# Designing a minibinder against PHLDA2

The target was Pleckstrin homology-like domain family A member 2 (PHLDA2) from *Xenopus tropicalis*.

Target sequence: MSVCGGAPPPAILKEGDLEKRSDSFLQLWKKRRCVLTADGLHLYSDARKRGKAKVLRFDSLAKLECVEWKGERVYFTLVTLGGQEIDFRCRERSRWNAEITLALVGFQNRRAVRELRERKEHQARDNGERLRSWGP

Starting binder sequence: PDMEVEIYEEDGKYILVVRFEDGEEVEVVYKSLDPIPYTLFGIELPYLDENGNRRSVPVDTSRVRRR

Co-folded model of the target and the binder:
């Protein structure tokens, strides 16, 4: 079902709970409802997704660090282009780190294909304009 | 190819670098090689080529370069 009033919302690749390290003095782990889309990771303050999500957009990320596995937990960090580090942890079987990695790779893949296609379309349009200028 | 994958070793860490034709890179940093296939759902990374065809590139943990 499409939504009127703009582009359709991106398809959900993964939804669930992911623990994020708090920015507060205690640096506690807080559970966040998260929605992974093709364009980024959306973090909500509670499980019912009330309020606006904080969005970590893939076009603003520099890299992903899979810091380590400790028991059944995986710890990983998203690093932004501005140098901000956002620390996460999850159970290994949830595969959040793997799903985010594949989504980020997919994002860059689609960007690269789009740019190549746009360059070819621009070149074809320029050639067509020259032919029209010289044609009968 | 449209997408290239290499693994580097630097300062006791392993860096999976995925390179794209537009010059962009994705880096994923690991503390060891063993978990890489598990975190990628296998030993290949899927991608779409310019024509929309599904392709893949191998992730070869036996070929690690120093950086």
């Amino acid at each position: 079902m499409s939504v009127c009033g703009g582009a359709p919302p991106p398809a959900i690749l993964k939804e669930g709970d992911l623990e994020k390290r708090s920015d507060s003095f205690l640096q506690l782990w807080k559970k966040r409802r998260c929605v992974l889309t093709a364009d980024g990771l959306h973090l909500y303050s509670d499980a019912r997704k009330r309020g606006k999500a904080k969005v970590l957009r893939f076009d603003s990320l520099a890299k992903l660090e899979c810091v380590e596995w400790k028991g059944e937990r995986v710890y990983f960090t998203l690093v932004t282009l501005g140098g901000q580090e956002i620390d996460f942890r999850c159970r290994e079987r949830s595969r959040w780190n793997a799903e985010i990695t594949l989504a980020l790779v997919g994002f860059q893949n689609r960007r690269a294909v789009r740019e190549l296609r746009e360059r070819k379309e621009h070149q074809a349009r320029d050639n067509g304009e020259r032919l029209r200028s010289w044609g009968p | 190819p449209d997408m290239e994958v290499e693994i580097y070793e630097e300062d006791g860490k392993y860096i999976l670098v995925v390179r794209f034709e537009d010059g962009e890179e994705v880096e994923v940093v690991y503390k060891s090689l063993d978990p890489i296939p598990y975190t990628l759902f296998g030993i290949e990374l899927p991608y779409l080529d310019e024509n929309g065809n599904r392709r893949s590139v191998p992730v070869d943990t036996s070929r690690v370069r120093r950086r």

All structures and binding outcomes described here were predicted by computer, and none was measured in an assay.

## Around the target's long helix

The first mutant, Tyr47Gln in binder strand 4, was expected to reduce affinity greatly. Tyr47 had only grazed target Asn109, yet with glutamine the binder could not be placed reliably. The ring may have supported the binder's own fold. The starting design remained the incumbent, the best design so far and the parent of the next mutant.

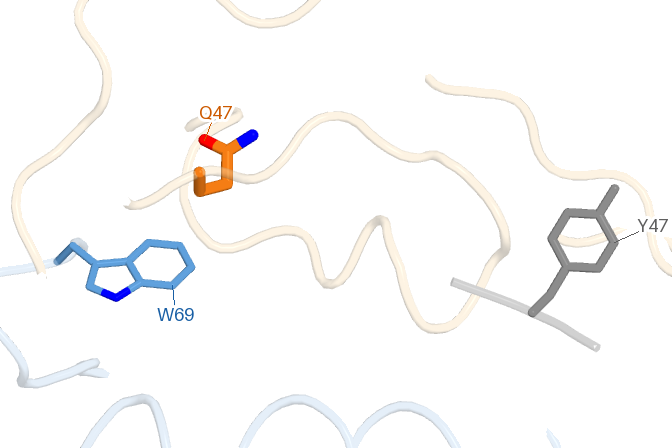
Tyr47Gln near target Trp69, with the old binder laid onto the new pose, the old side chain gray, the new one orange and the target blue. The close-ups each come from a single predicted structure, whose polar contacts are dashed; a bond that most other predictions lack is treated as absent in the text.

Tyr14Arg/Asp22Asn was expected to enhance affinity, and it became the incumbent. Position 14, in strand 2, made no lasting target contact with either side chain. The loop residue Asp22 had rested against target Ala112, close to the like charge of Glu115. Asn22 kept the Ala112 contact, reached target Leu116 and hydrogen-bonded to Glu115. Trading repulsion for a hydrogen bond was a plausible cause of the gain, although neither replacement was tested alone.

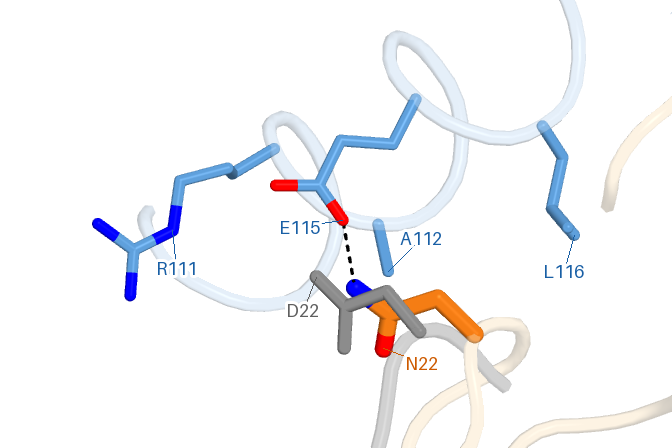
Asp22Asn with target Arg111, Ala112, Glu115 and Leu116.

## Along binder strand 3

A slight enhancement of affinity was expected from Glu24Asp, which was carried forward. Glu24 had formed a salt bridge with target Arg111 while lying near target Glu115. The shorter aspartate lost the bridge and stayed near the like charge, so the contacts did not explain the gain.

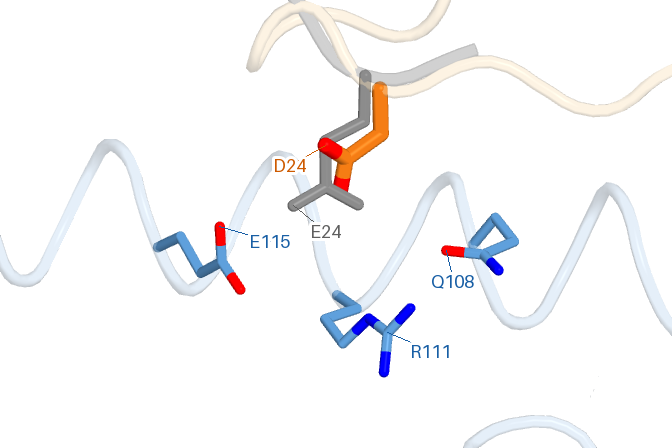
Glu24Asp with target Gln108, Arg111 and Glu115.

Glu27Lys was expected to reduce affinity and was dropped. Both residues made a backbone hydrogen bond to target Leu64, but only glutamate lay against target Lys63. A positive side chain probably suited that neighbour less well. The backbone bond from binder Val29 to target Leu64 also disappeared.

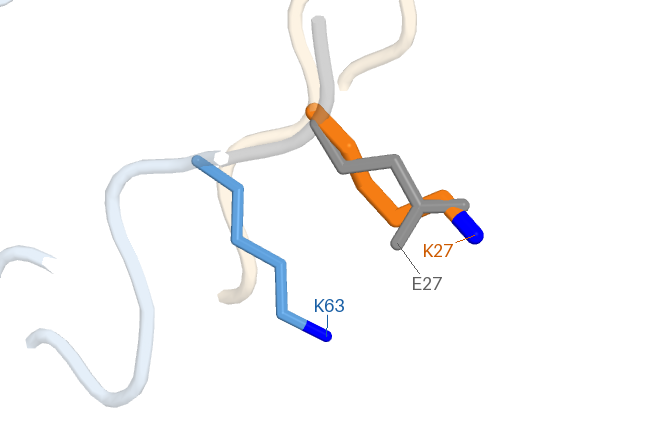
Glu27Lys beside target Lys63.

Val26Leu, expected to enhance affinity slightly, gave the next incumbent. Leucine touched the same target residues as valine, Leu104 and Gln108, and its extra carbon may have filled the space against the helix better. Elsewhere, binder Asn22 regained contact with target Leu116, while binder Glu27 lost its backbone bond to target Leu64.

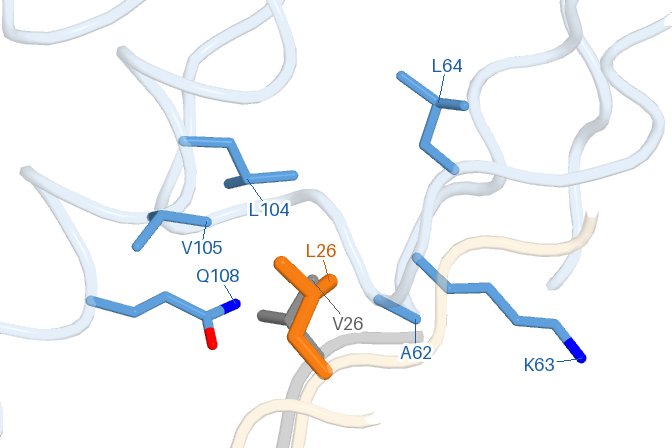
Val26Leu with target Ala62, Lys63, Leu64, Leu104, Val105 and Gln108.

For Glu27Tyr, the expectation was reduced affinity, and the incumbent stood. Glu27 by now only brushed target Lys63 and Leu64, and tyrosine restored the backbone bond to Leu64. However, binder Tyr38 lost its contacts with target Glu92 and Asn97, and binder Leu45 left target Val105. These distant losses may have outweighed the recovered bond.

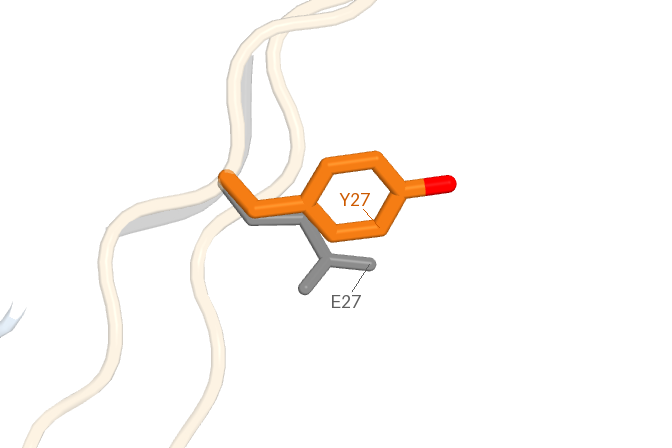
Glu27Tyr, with no target residue near enough to draw.

Val28Phe/Leu48Ile was expected to leave affinity about unchanged and was not kept. Val28 had contacted target Thr101, and the larger ring also reached Leu64, Leu104 and Val105. In strand 4, Ile48 preserved leucine's backbone hydrogen bond to target Asn109. Losses elsewhere, including the contact of binder Met3 with target Val105, may have offset the added packing, but the effects of the two replacements could not be separated.

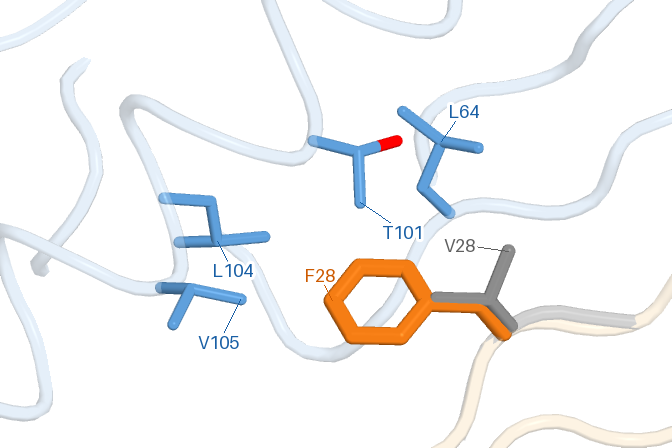
Val28Phe with target Leu64, Thr101, Leu104 and Val105.

## Binder strand 4 and the loops

A large reduction in affinity was expected from Leu48Asn, so leucine stayed. The backbone bond to target Asn109 vanished, and asparagine merely skimmed target Gly106, Asn109 and Arg110. Since leucine and isoleucine both supported that bond, a hydrophobic side chain probably helped hold the main chain in position.

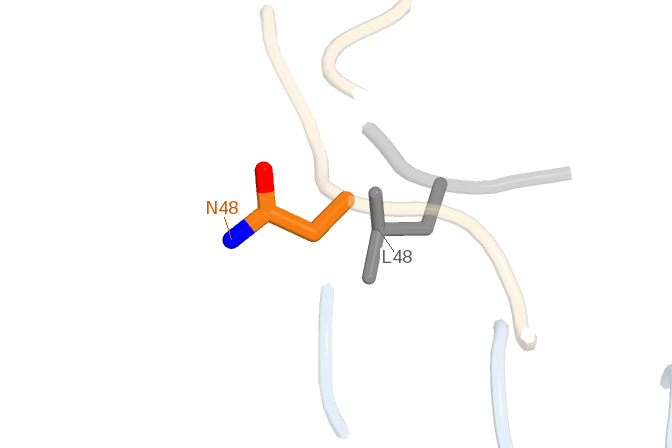
Leu48Asn, with the old binder laid onto the new pose and no target residue near enough to draw.

The loop replacement Pro35Leu was expected to reduce affinity and was set aside. Proline had made only glancing contact with target Trp69, whereas leucine nestled against Val67, Trp69 and Val74. Meanwhile, binder Tyr38 lost its hold on target Arg93, Arg95 and Asn97. Proline restricts the backbone, and that stiffness may have positioned the loop for Tyr38.

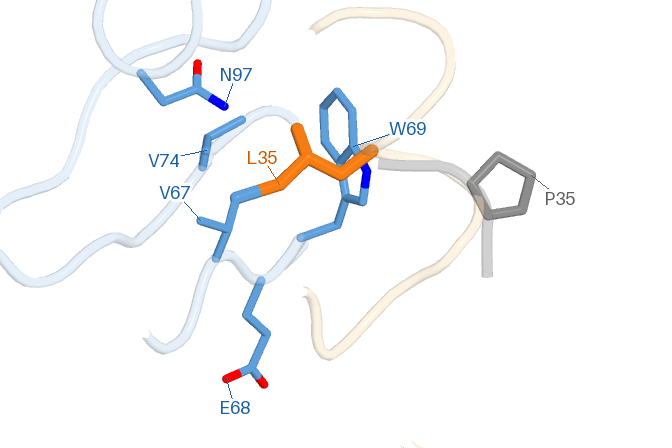
Pro35Leu with target Val67, Glu68, Trp69, Val74 and Asn97, the old binder laid onto the new pose.

Asn22Asp/Lys31Pro was expected to reduce affinity sharply and was rejected. In the incumbent, Asn22 engaged target Ala112, Glu115 and Leu116, while the loop residue Lys31 lightly touched target Cys66 and Val67. The mutant had no trustworthy pose from which to read new contacts. Renewed repulsion from Glu115 could have contributed, as could proline's constraint on the backbone.

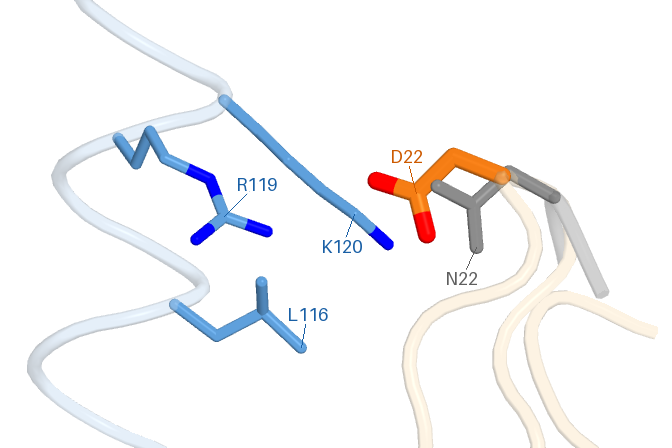
Asn22Asp with target Leu116, Arg119 and Lys120, the old binder laid onto the new pose.

With Asn22Asp/Val28Phe, greatly reduced affinity was again expected, and the incumbent held. The binding mode was too uncertain to show what became of the bond from Asn22 to target Glu115, or of the packing of position 28 on target Thr101. Phe28 had been tolerated alongside Ile48, so suspicion fell on Asp22, though no mutant isolated it.

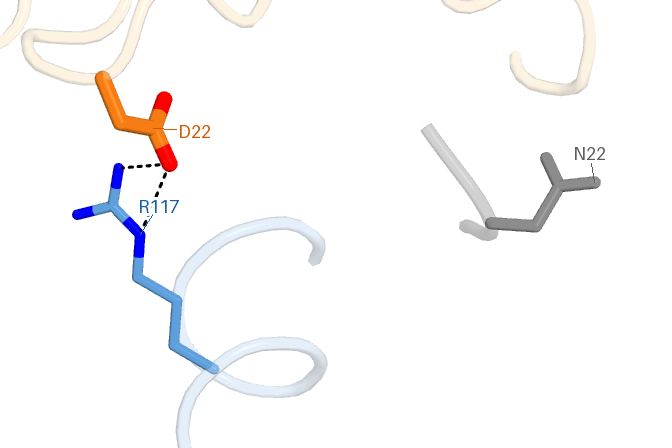
Asn22Asp with target Arg117, the old binder laid onto the new pose.

Glu21Pro/Tyr38Phe, which altered two loops, was expected to reduce affinity by a wide margin and was discarded. Glu21 had hydrogen-bonded to target Asn109, whereas proline leaned on target Leu116. Tyr38 had lain against target Glu92, Arg93 and Arg95 and made a backbone hydrogen bond with Asn97, but phenylalanine kept no stable contact. Both replacements removed polar groups, and either could have been responsible.

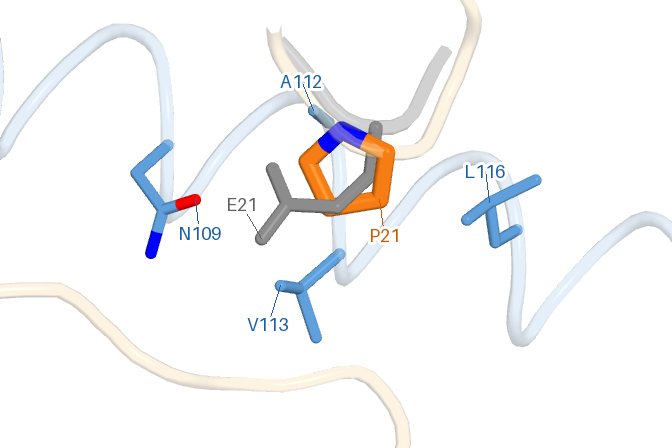
Glu21Pro with target Asn109, Ala112, Val113 and Leu116.

Tyr38Val alone was expected to reduce affinity, so tyrosine was retained. Valine kept none of the contacts with target Glu92, Arg93, Arg95 and Asn97, and binder Leu40 slipped off target Thr101. Because phenylalanine had also lost contact, the site appeared to favor tyrosine's hydroxyl as well as its reach.

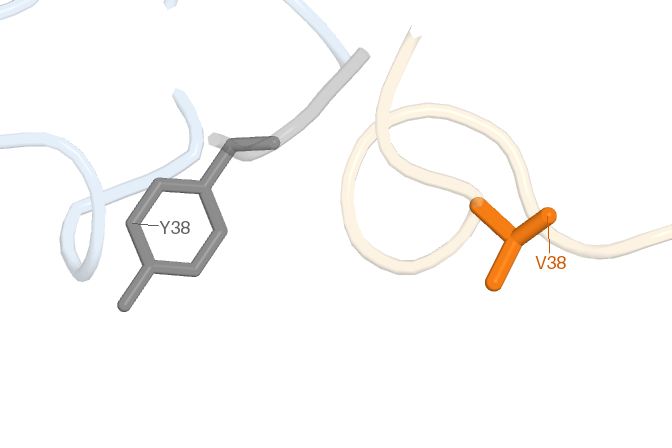
Tyr38Val, with the old binder laid onto the new pose and no target residue near enough to draw.

Lys31Ser was expected to reduce affinity greatly and was not adopted. Where lysine had just grazed target Cys66 and Val67, serine made a backbone hydrogen bond with Val67 and another hydrogen bond to Glu68. However, binder Met3, Glu21 and Val29 lost interactions with target Val105, Asn109 and Leu64, respectively. The new bonds may have come with a shift that cost more elsewhere.

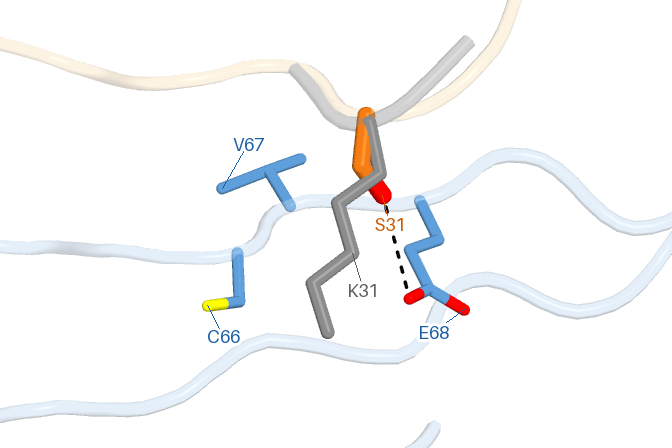
Lys31Ser with target Cys66, Val67 and Glu68.

## The whole interface

The best design carried Tyr14Arg/Asp22Asn/Glu24Asp/Val26Leu, which together were expected to enhance affinity greatly over the start.

Final binder sequence: PDMEVEIYEEDGKRILVVRFENGDELEVVYKSLDPIPYTLFGIELPYLDENGNRRSVPVDTSRVRRR

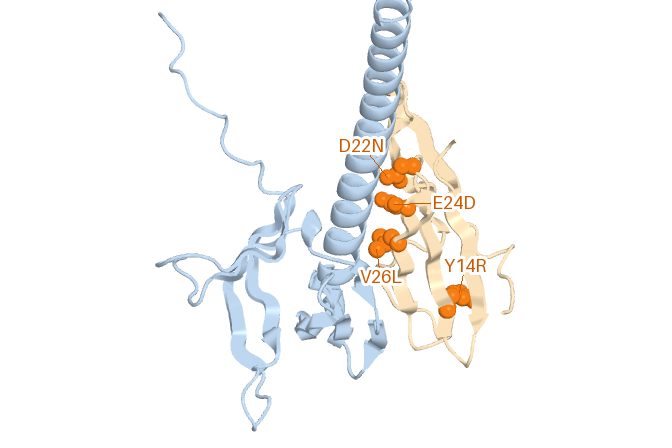
The final complex, with the target pale blue, the binder pale orange and the side chains that differ from the start as orange spheres.

The predictions favored a hydrophobic face of binder Met3, Phe20, Leu26, Val28, Leu40 and Leu45 against the target helix from Thr101 to Asn109, with leucine slightly preferred to valine at 26. Beside it, the backbone of binder Val29 paired with target Leu64 and Cys66, and binder Pro37 and Tyr38 covered the patch around target Trp69 and Glu92. Binder Glu21 and the Leu48 backbone hydrogen-bonded to target Asn109, and binder Glu50 formed a salt bridge with target Lys120.

The favored binder had neutral asparagine at 22 facing target Glu115, glutamate at 27, tyrosine at 38 and a hydrophobic side chain at 48. The predictions argued against aspartate at 22, though it was only tested in pairs, and against lysine or tyrosine at 27. They also favored keeping binder Lys31, Pro35 and Tyr47, which scarcely met the target: every replacement tried there lowered predicted affinity, even when it added local contacts.